# Designing a minibinder against membrane-associated progesterone-binding protein 4

The target was the cytochrome b5 heme-binding domain of *Arabidopsis thaliana* membrane-associated progesterone-binding protein 4.

Target sequence: KRLFSAEELALYNGTDETLPILLGILGSVFDVTKGKFHYGSGGGYNHFAGRDASRAFVSGNFTGDGLTDSLQGLSSSEVKSIVDWRGFYSRTYTPVGKLV

Starting binder sequence: MTLEEAKEETEEEVEEIKEEIEEALKEPDPEISEEKKQALLRRLIKFKANIVKEFEENEEEKQKIMKFLPDKQAEVINLIKAGEAAQ

Predicted structure:
């Protein structure tokens, strides 16, 4: 399986239409190109494109420093919510690799 | 709760939040405006978590509501973006 650094992942943020749109959740990278209405340029979730969105699923902080894989300070219920969303992405989109 | 009831409750919650977003956008102090918008988004995120929890024992319907919820949250996010662009 392919390994992505944060810098490499950032290239797949929807600004280059010849590239897929990727996002990360709890160490998994998903190809969300078929959801480009949301994740592409101008979409409501474009903040997640090319980023690790783990914490943002429960924090609502979509700024640069809110787009992180850090779970520090989250409750077990919040972590479960992020796990549930990763499961949803795994069933809805194509897993393409892991974050390093 | 049924899937249709969950969708209806979500639409009602989103409409209430949108109204409060409109009021937050009128706030002249940008730090207070931002705090109000963030609190409303956190309220929606907590609401979504509670809705998903209602379907913990029904994986098929859980997946359907999890497909529905991001679209409704996007409506709130898009309202915030549109309001900020007008400023």
């Amino acid at each position: 399986k392919r390994l992505f650094s944060a810098e490499e992942l950032a290239l797949y943020n929807g600004t280059d239409e010849t590239l897929p749109i990727l996002l990360g959740i709890l160490g998994s990278v998903f190809d969300v190109t078929k959801g480009k209405f949301h994740y592409g340029s101008g979409g409501g979730y474009n903040h997640f494109a090319g980023r690790d969105a783990s914490r943002a699923f429960v924090s609502g902080n979509f700024t640069g420093d809110g787009l992180t894989d850090s779970l520090q300070g989250l409750s077990s219920s919040e972590v479960k919510s992020i796990v549930d969303w990763r499961g949803f992405y795994s069933r809805t989109y194509t897993p393409v690799g892991k974050l390093v | 709760m049924t899937l249709e009831e969950a969708k209806e409750e979500t639409e009602e919650e989103v409409e209430e939040i949108k109204e409060e977003i409109e009021e937050a956008l009128k706030e002249p102090d940008p730090e207070i405006s931002e705090e109000k918008k963030q609190a409303l988004l956190r309220r929606l995120i907590k609401f979504k978590a509670n809705i998903v929890k209602e379907f913990e024992e029904n994986e098929e319907e859980k997946q359907k509501i999890m497909k529905f919820l991001p679209d409704k949250q996007a409506e709130v996010i898009n309202l915030i973006k549109a309001g900020e662009a007008a400023q």

Every structure and every effect described here was predicted by computation, not measured.

## Binder helix 3 and the target's aromatic residues

Design 1, A74I/I77F/K81H, was predicted to be strongly affinity-lowering relative to its parent, the starting binder. In the parent, A74 had rested on target Y45, I77 had covered target G44, Y45 and F62, and K81 had hydrogen-bonded to the backbone of target G43. The variant could not be placed reliably, so no single substitution could be blamed.

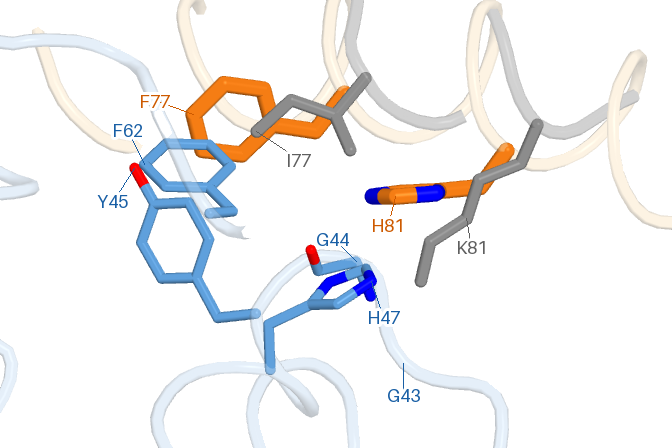
I77F/K81H near target G43, Y45 and F62, with old side chains gray, new ones orange and target residues blue. The close-ups each come from a single predicted structure, whose polar contacts are dashed; the description keeps to bonds found in a majority of the models.

Swapping in I45N/L69F/P70F left design 2 a far weaker predicted binder. Binder I45 had lain against target V58, L69 had grazed target W85, and P70 had met target Y45 and W85. With no trustworthy arrangement for the variant, contacts could not explain the loss.

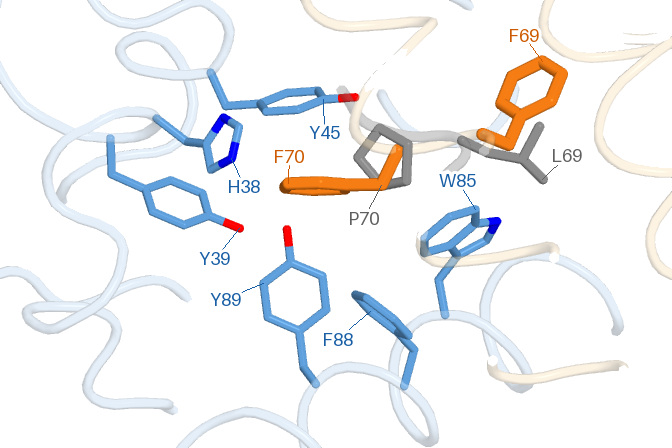
P70F/L69F near target H38, Y45, W85 and F88.

When the binder took on M66E/A74F/I77S in design 3, the result was a large predicted loss of binding. Binder M66 had spanned target D84, W85 and F88. A glutamate there may have repelled D84, and serine offered little of I77's nonpolar surface, but the new placement was too uncertain to confirm either idea.

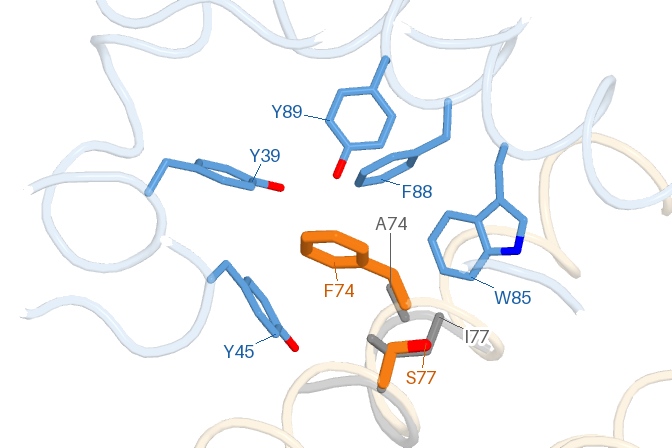
A74F/I77S with target Y39, Y45 and W85, the old binder laid onto the new pose.

The computed affinity of design 4, M66V/D71L/A74M/K81L, came out far behind the parent's. Leucine side chains could not supply the hydrogen bonds that binder D71 and K81 had made to target H38 and G43. Again no dependable complex emerged, leaving the cause open.

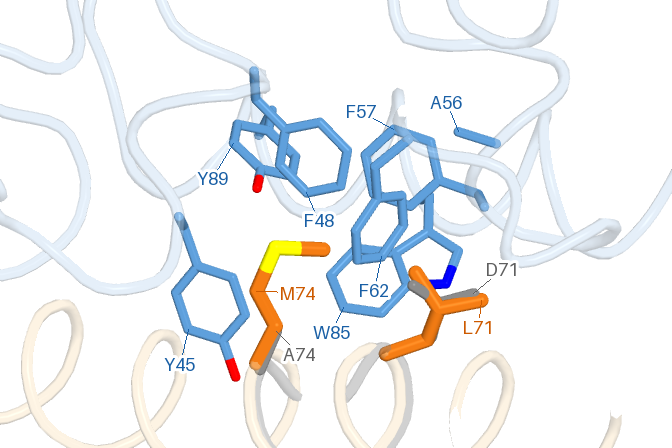
A74M/D71L with target Y45, F57 and F62, the old binder laid onto the new pose.

With I45R/M66L/D71S introduced in design 5, the predicted verdict for binding was impairment. The binder sat differently: R45 brushed target L99 and V100 instead of V58, while L66 and S71 found no stable partners. A long, charged side chain may have suited nonpolar V58 poorly. The starting binder remained the parent.

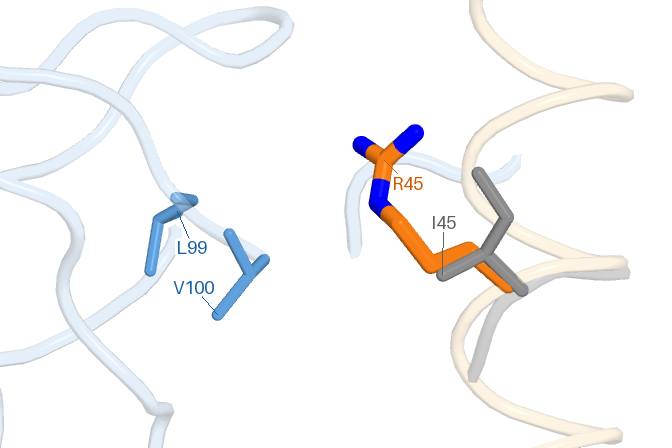
I45R with target L99 and V100, the old binder laid onto the new pose.

## Around target W85 and F88

Design 6, K53E/K67Q, was predicted to be affinity-enhancing and became the parent. Binder position 53 had no lasting target contact in either form, and Q67 lay on target F88 as K67 had. The contacts did not explain the gain, though reduced positive charge may have mattered.

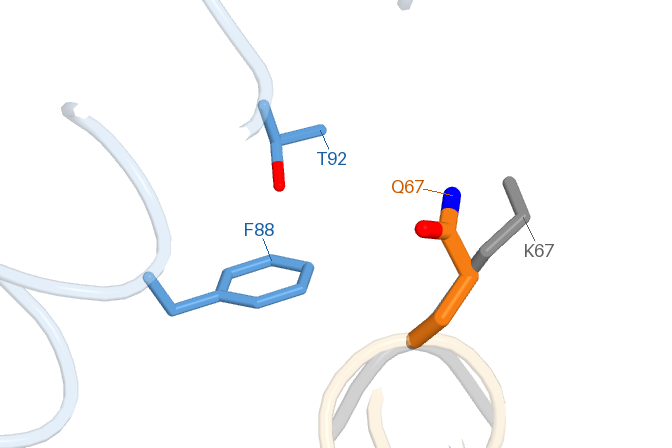
K67Q beside target F88 and T92.

Swapping in E34R/I45V/P70F made design 7 a stronger predicted binder and the new parent. Binder R34 stayed off the target, and V45 kept the contact with target V58. Where P70 had packed against target W85, F70 also reached H38, Y45 and F88, retaining the backbone hydrogen bond to Y45. A ring nestled among these aromatic side chains plausibly outweighed the lost bond from binder D71 to target H38, although P70F was never tested alone.

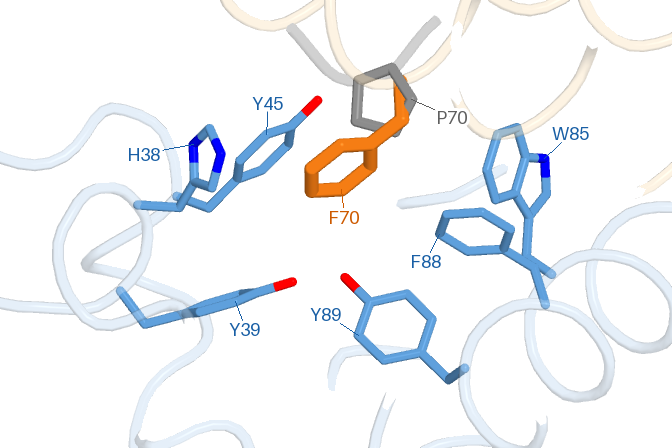
P70F among target H38, Y45, W85 and F88.

Taking on Q38N/L41H/K48F/F70Y brought design 8 a predicted loss of binding. Binder Y70 added hydrogen bonds to target Y39 and Y93, and H41 added one to the backbone of target G60. However, F48 only skimmed target W85, where K48 had packed, and N38 lost a faint contact with target N61. Burying polar groups may have cost more than their new bonds repaid.

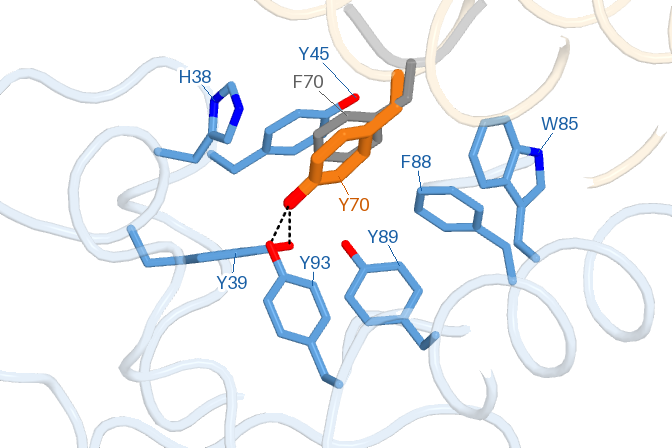
F70Y among target Y39, Y45, W85 and Y93.

The expected affinity of design 9, P30K/F68H, came out even with the parent's. Neither position engaged the target consistently, before or after, and design 7 stayed the parent.

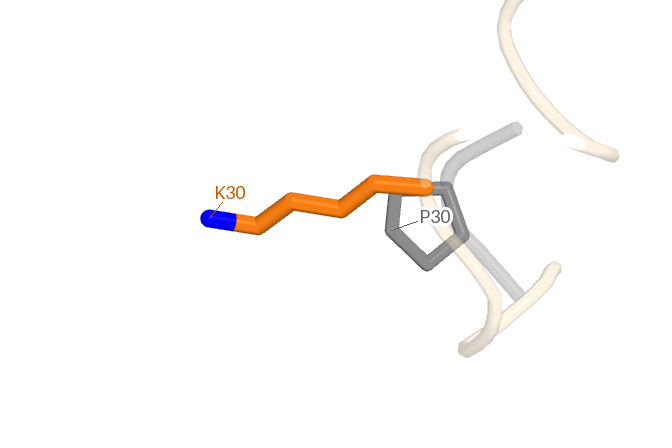
P30K, with no target residue near enough to draw.

With K48V/Q63W/M66V/Q73L introduced in design 10, the predicted verdict was no change, and the parent stood. Binder W63 gave up a hydrogen bond to target T92 but spread over D84, G87, F88 and R91. Binder L73 traded a hydrogen bond to target Y45 for packing on Y45 and F57. The shorter V48 and V66 drew back from target W85 and D84, respectively, so gains and losses may have cancelled.

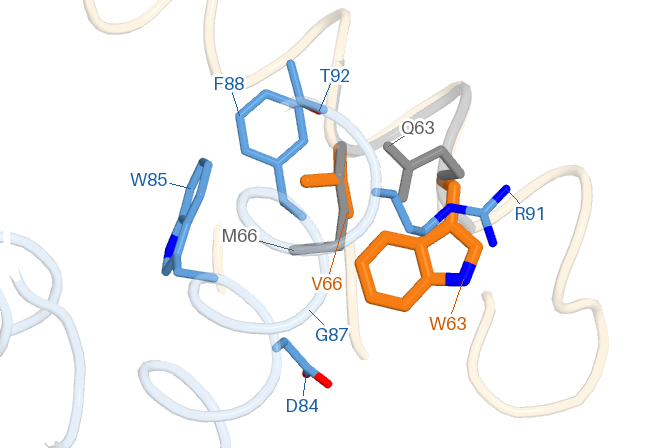
Q63W/M66V beside target D84, W85, F88 and R91.

Design 11, Q63E/A74M, was predicted to be sharply affinity-lowering. Binder E63 formed a salt bridge with target R91 but lost Q63's contacts with target F88 and T92. The longer M74 reached target H38 and G44, while binder F70 lost its H38 contact and its backbone bond to target Y45. The new charge pair apparently could not offset these disturbances.

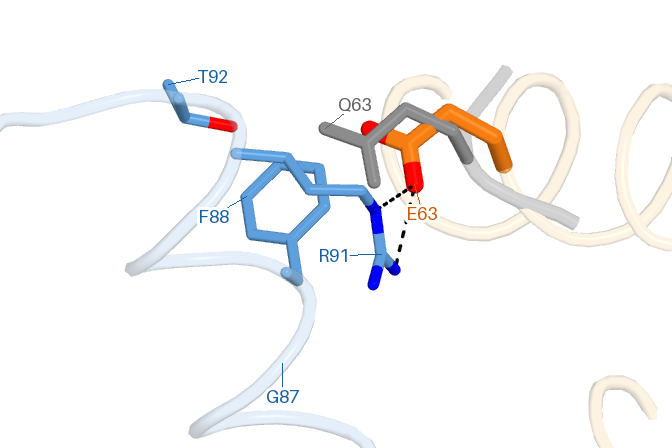
Q63E beside target F88, R91 and T92.

Swapping in D29N/I32L/K48M/E60D left design 12 a stronger binder by prediction, and it became the parent. Of the four positions, only 48 touched the target, with methionine lying on W85 as lysine had. An uncharged, flexible chain may have suited that ring better, but the contacts did not settle the matter. Binder Q73 gained packing on target Y45, while F70 lost its backbone bond to that residue and its contact with target F88.

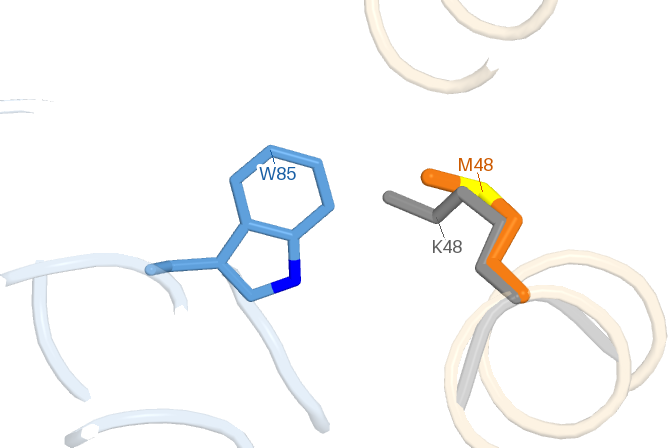
K48M against target W85.

## Around target H38, Y45 and F62

When the binder took on Q67I/F70G in design 13, the result was a large modelled loss of binding. Binder I67 still met target F88, but G70 offered only a backbone hydrogen bond to target Y45, where F70 had packed against H38, Y45 and W85. Glycine probably left this aromatic pocket empty and may also have loosened the helix.

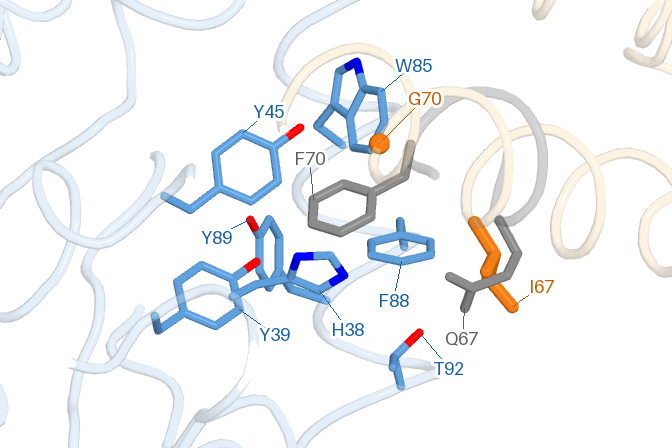
F70G/Q67I near target H38, Y45, W85 and F88.

The predicted affinity of design 14, M48W/Q63T/F70M/Q73Y, fell behind the parent's. Binder W48 added contacts with target F57 and F62. Against that, T63 lost the bond to target T92, M70 missed target H38, and Y73 merely grazed target Y45, to which Q73 had hydrogen-bonded. The added packing seemingly did not cover these losses.

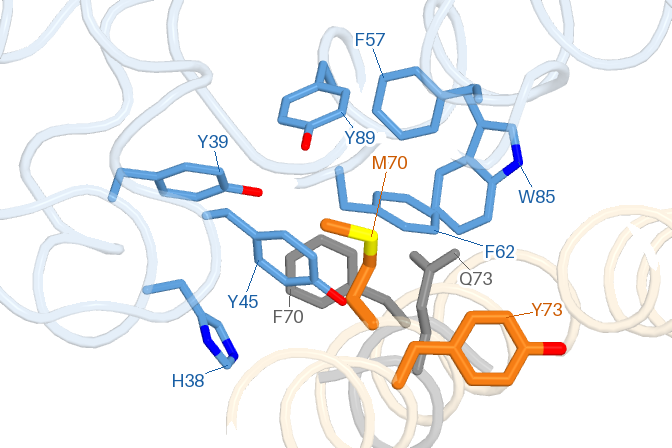
F70M/Q73Y near target H38, Y45, F62 and W85.

With N29D/Q67K/F70L introduced in design 15, the computed verdict was no change, so design 12 remained the parent. Binder D29 made no stable contact, and K67 kept target F88. Binder L70 gave up target H38 but met Y45, W85, F88 and Y89, suggesting that an aliphatic side chain could also fill the pocket.

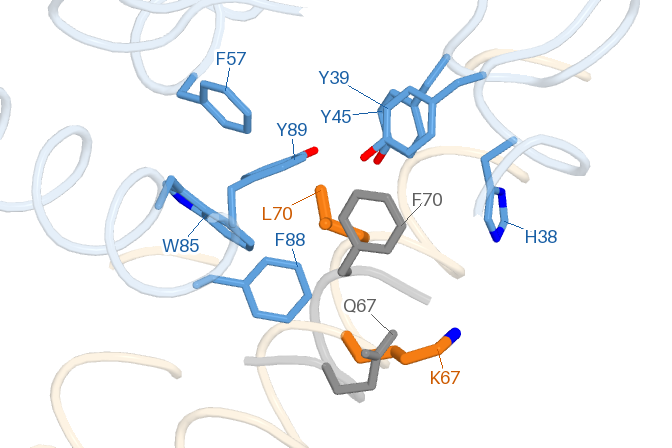
F70L/Q67K near target Y45, W85, F88 and Y89.

Design 16, Q63E/M66N/A74Y/N78S, was predicted to be severely affinity-lowering. Binder E63 again paired with target R91 while losing F88 and T92, and polar N66 gave up methionine's packing across target D84, W85 and F88. Binder M48 also left target W85, and K62 lost its salt bridge to target D84. These losses probably outweighed Y74's broader contact with target F37, H38, G44 and Y45. Binder position 78 brushed target G44 in both forms.

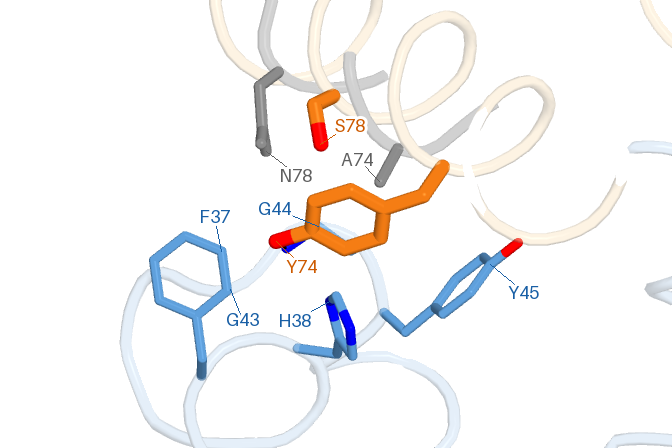
A74Y/N78S beside target F37, H38, G44 and Y45.

Swapping in V45A/Q73M/I77V left design 17 about as good a predicted binder as the parent, which was kept. The smaller A45 still reached target V58, and V77 held target G44 and F62, though not Y45. Binder M73 lay on target Y45 without a hydrogen bond. New contacts from binder Q38 and R42 to target N61 and S59 may have compensated.

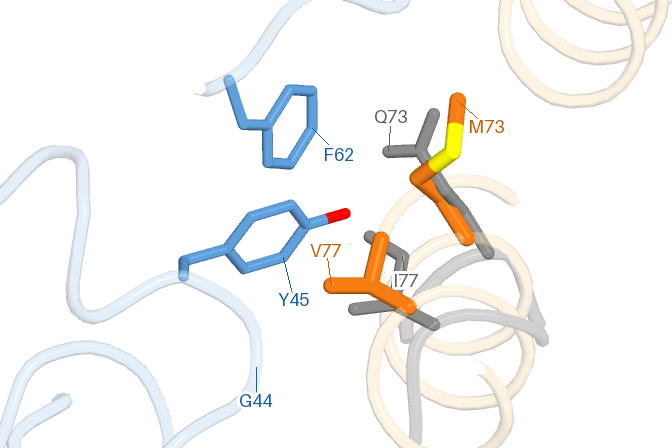
I77V/Q73M beside target G44, Y45 and F62.

Taking on V45S/A74L/I77F brought design 18 essentially no change in predicted binding. Binder S45 kept target V58 and hydrogen-bonded to the backbone of target F57, L74 settled on target H38, G44 and Y45, and F77 added target H47. Binder F70 lost target H38 and V52 lost target D84, perhaps offsetting those additions.

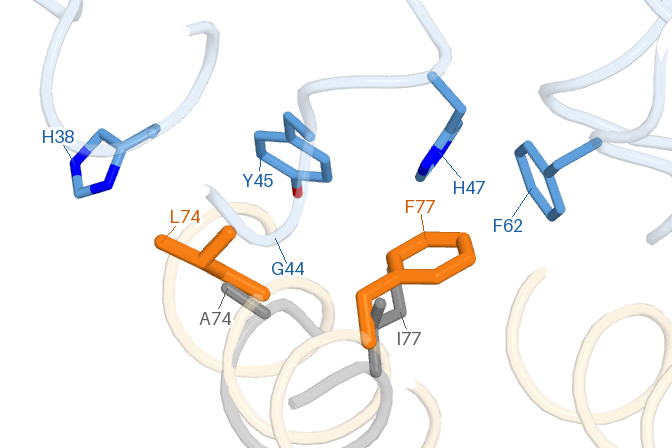
I77F/A74L beside target H38, Y45, H47 and F62.

## The whole interface

Design 12 was the best overall, with a confidently modelled interface and far better predicted binding than the start. It carried D29N/I32L/E34R/I45V/K48M/K53E/E60D/K67Q/P70F.

Final binder sequence: MTLEEAKEETEEEVEEIKEEIEEALKEPNPELSREKKQALLRRLVKFMANIVEEFEENEDEKQKIMQFLFDKQAEVINLIKAGEAAQ

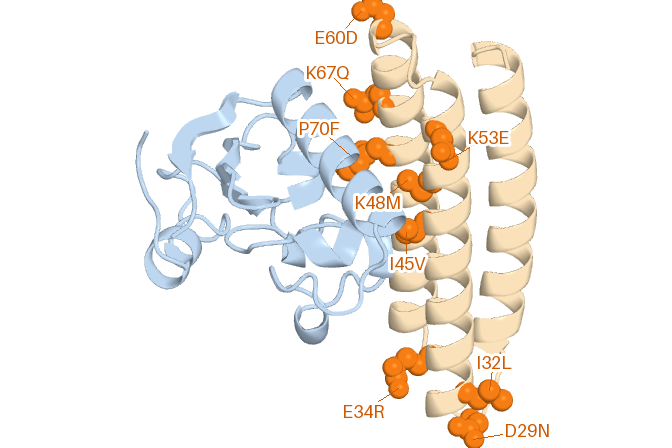
The final complex, with the target pale blue, the binder pale orange and side chains that differ from the start as orange spheres.

The predictions favored a binder that covered the target's aromatic residues with uncharged side chains. Binder position 70 did best with phenylalanine or leucine against target Y45 and W85, supported by methionines at 48 and 66 on W85. Glutamine suited position 63, where it both packed on target F88 and hydrogen-bonded to R91 and T92. Along the target's loops, binder L41 met G60, Q73 and a hydrophobic residue at 77 covered Y45 and F62, and K81 bonded to the backbone of G42 and G43. A small side chain at binder position 45 sufficed for target V58, while binder E56 and K62 formed salt bridges with target K80 and D84.

The predictions disfavored binders with glycine or tyrosine at 70, glutamate at 63, glutamate or asparagine at 66, or a replacement for K81, and no design with a larger residue at 74 improved on its parent. Because substitutions always came in groups, each of these preferences remained an inference. Extra hydrogen bonds or salt bridges brought no predicted gain when packing on target W85 or F88 was given up alongside them.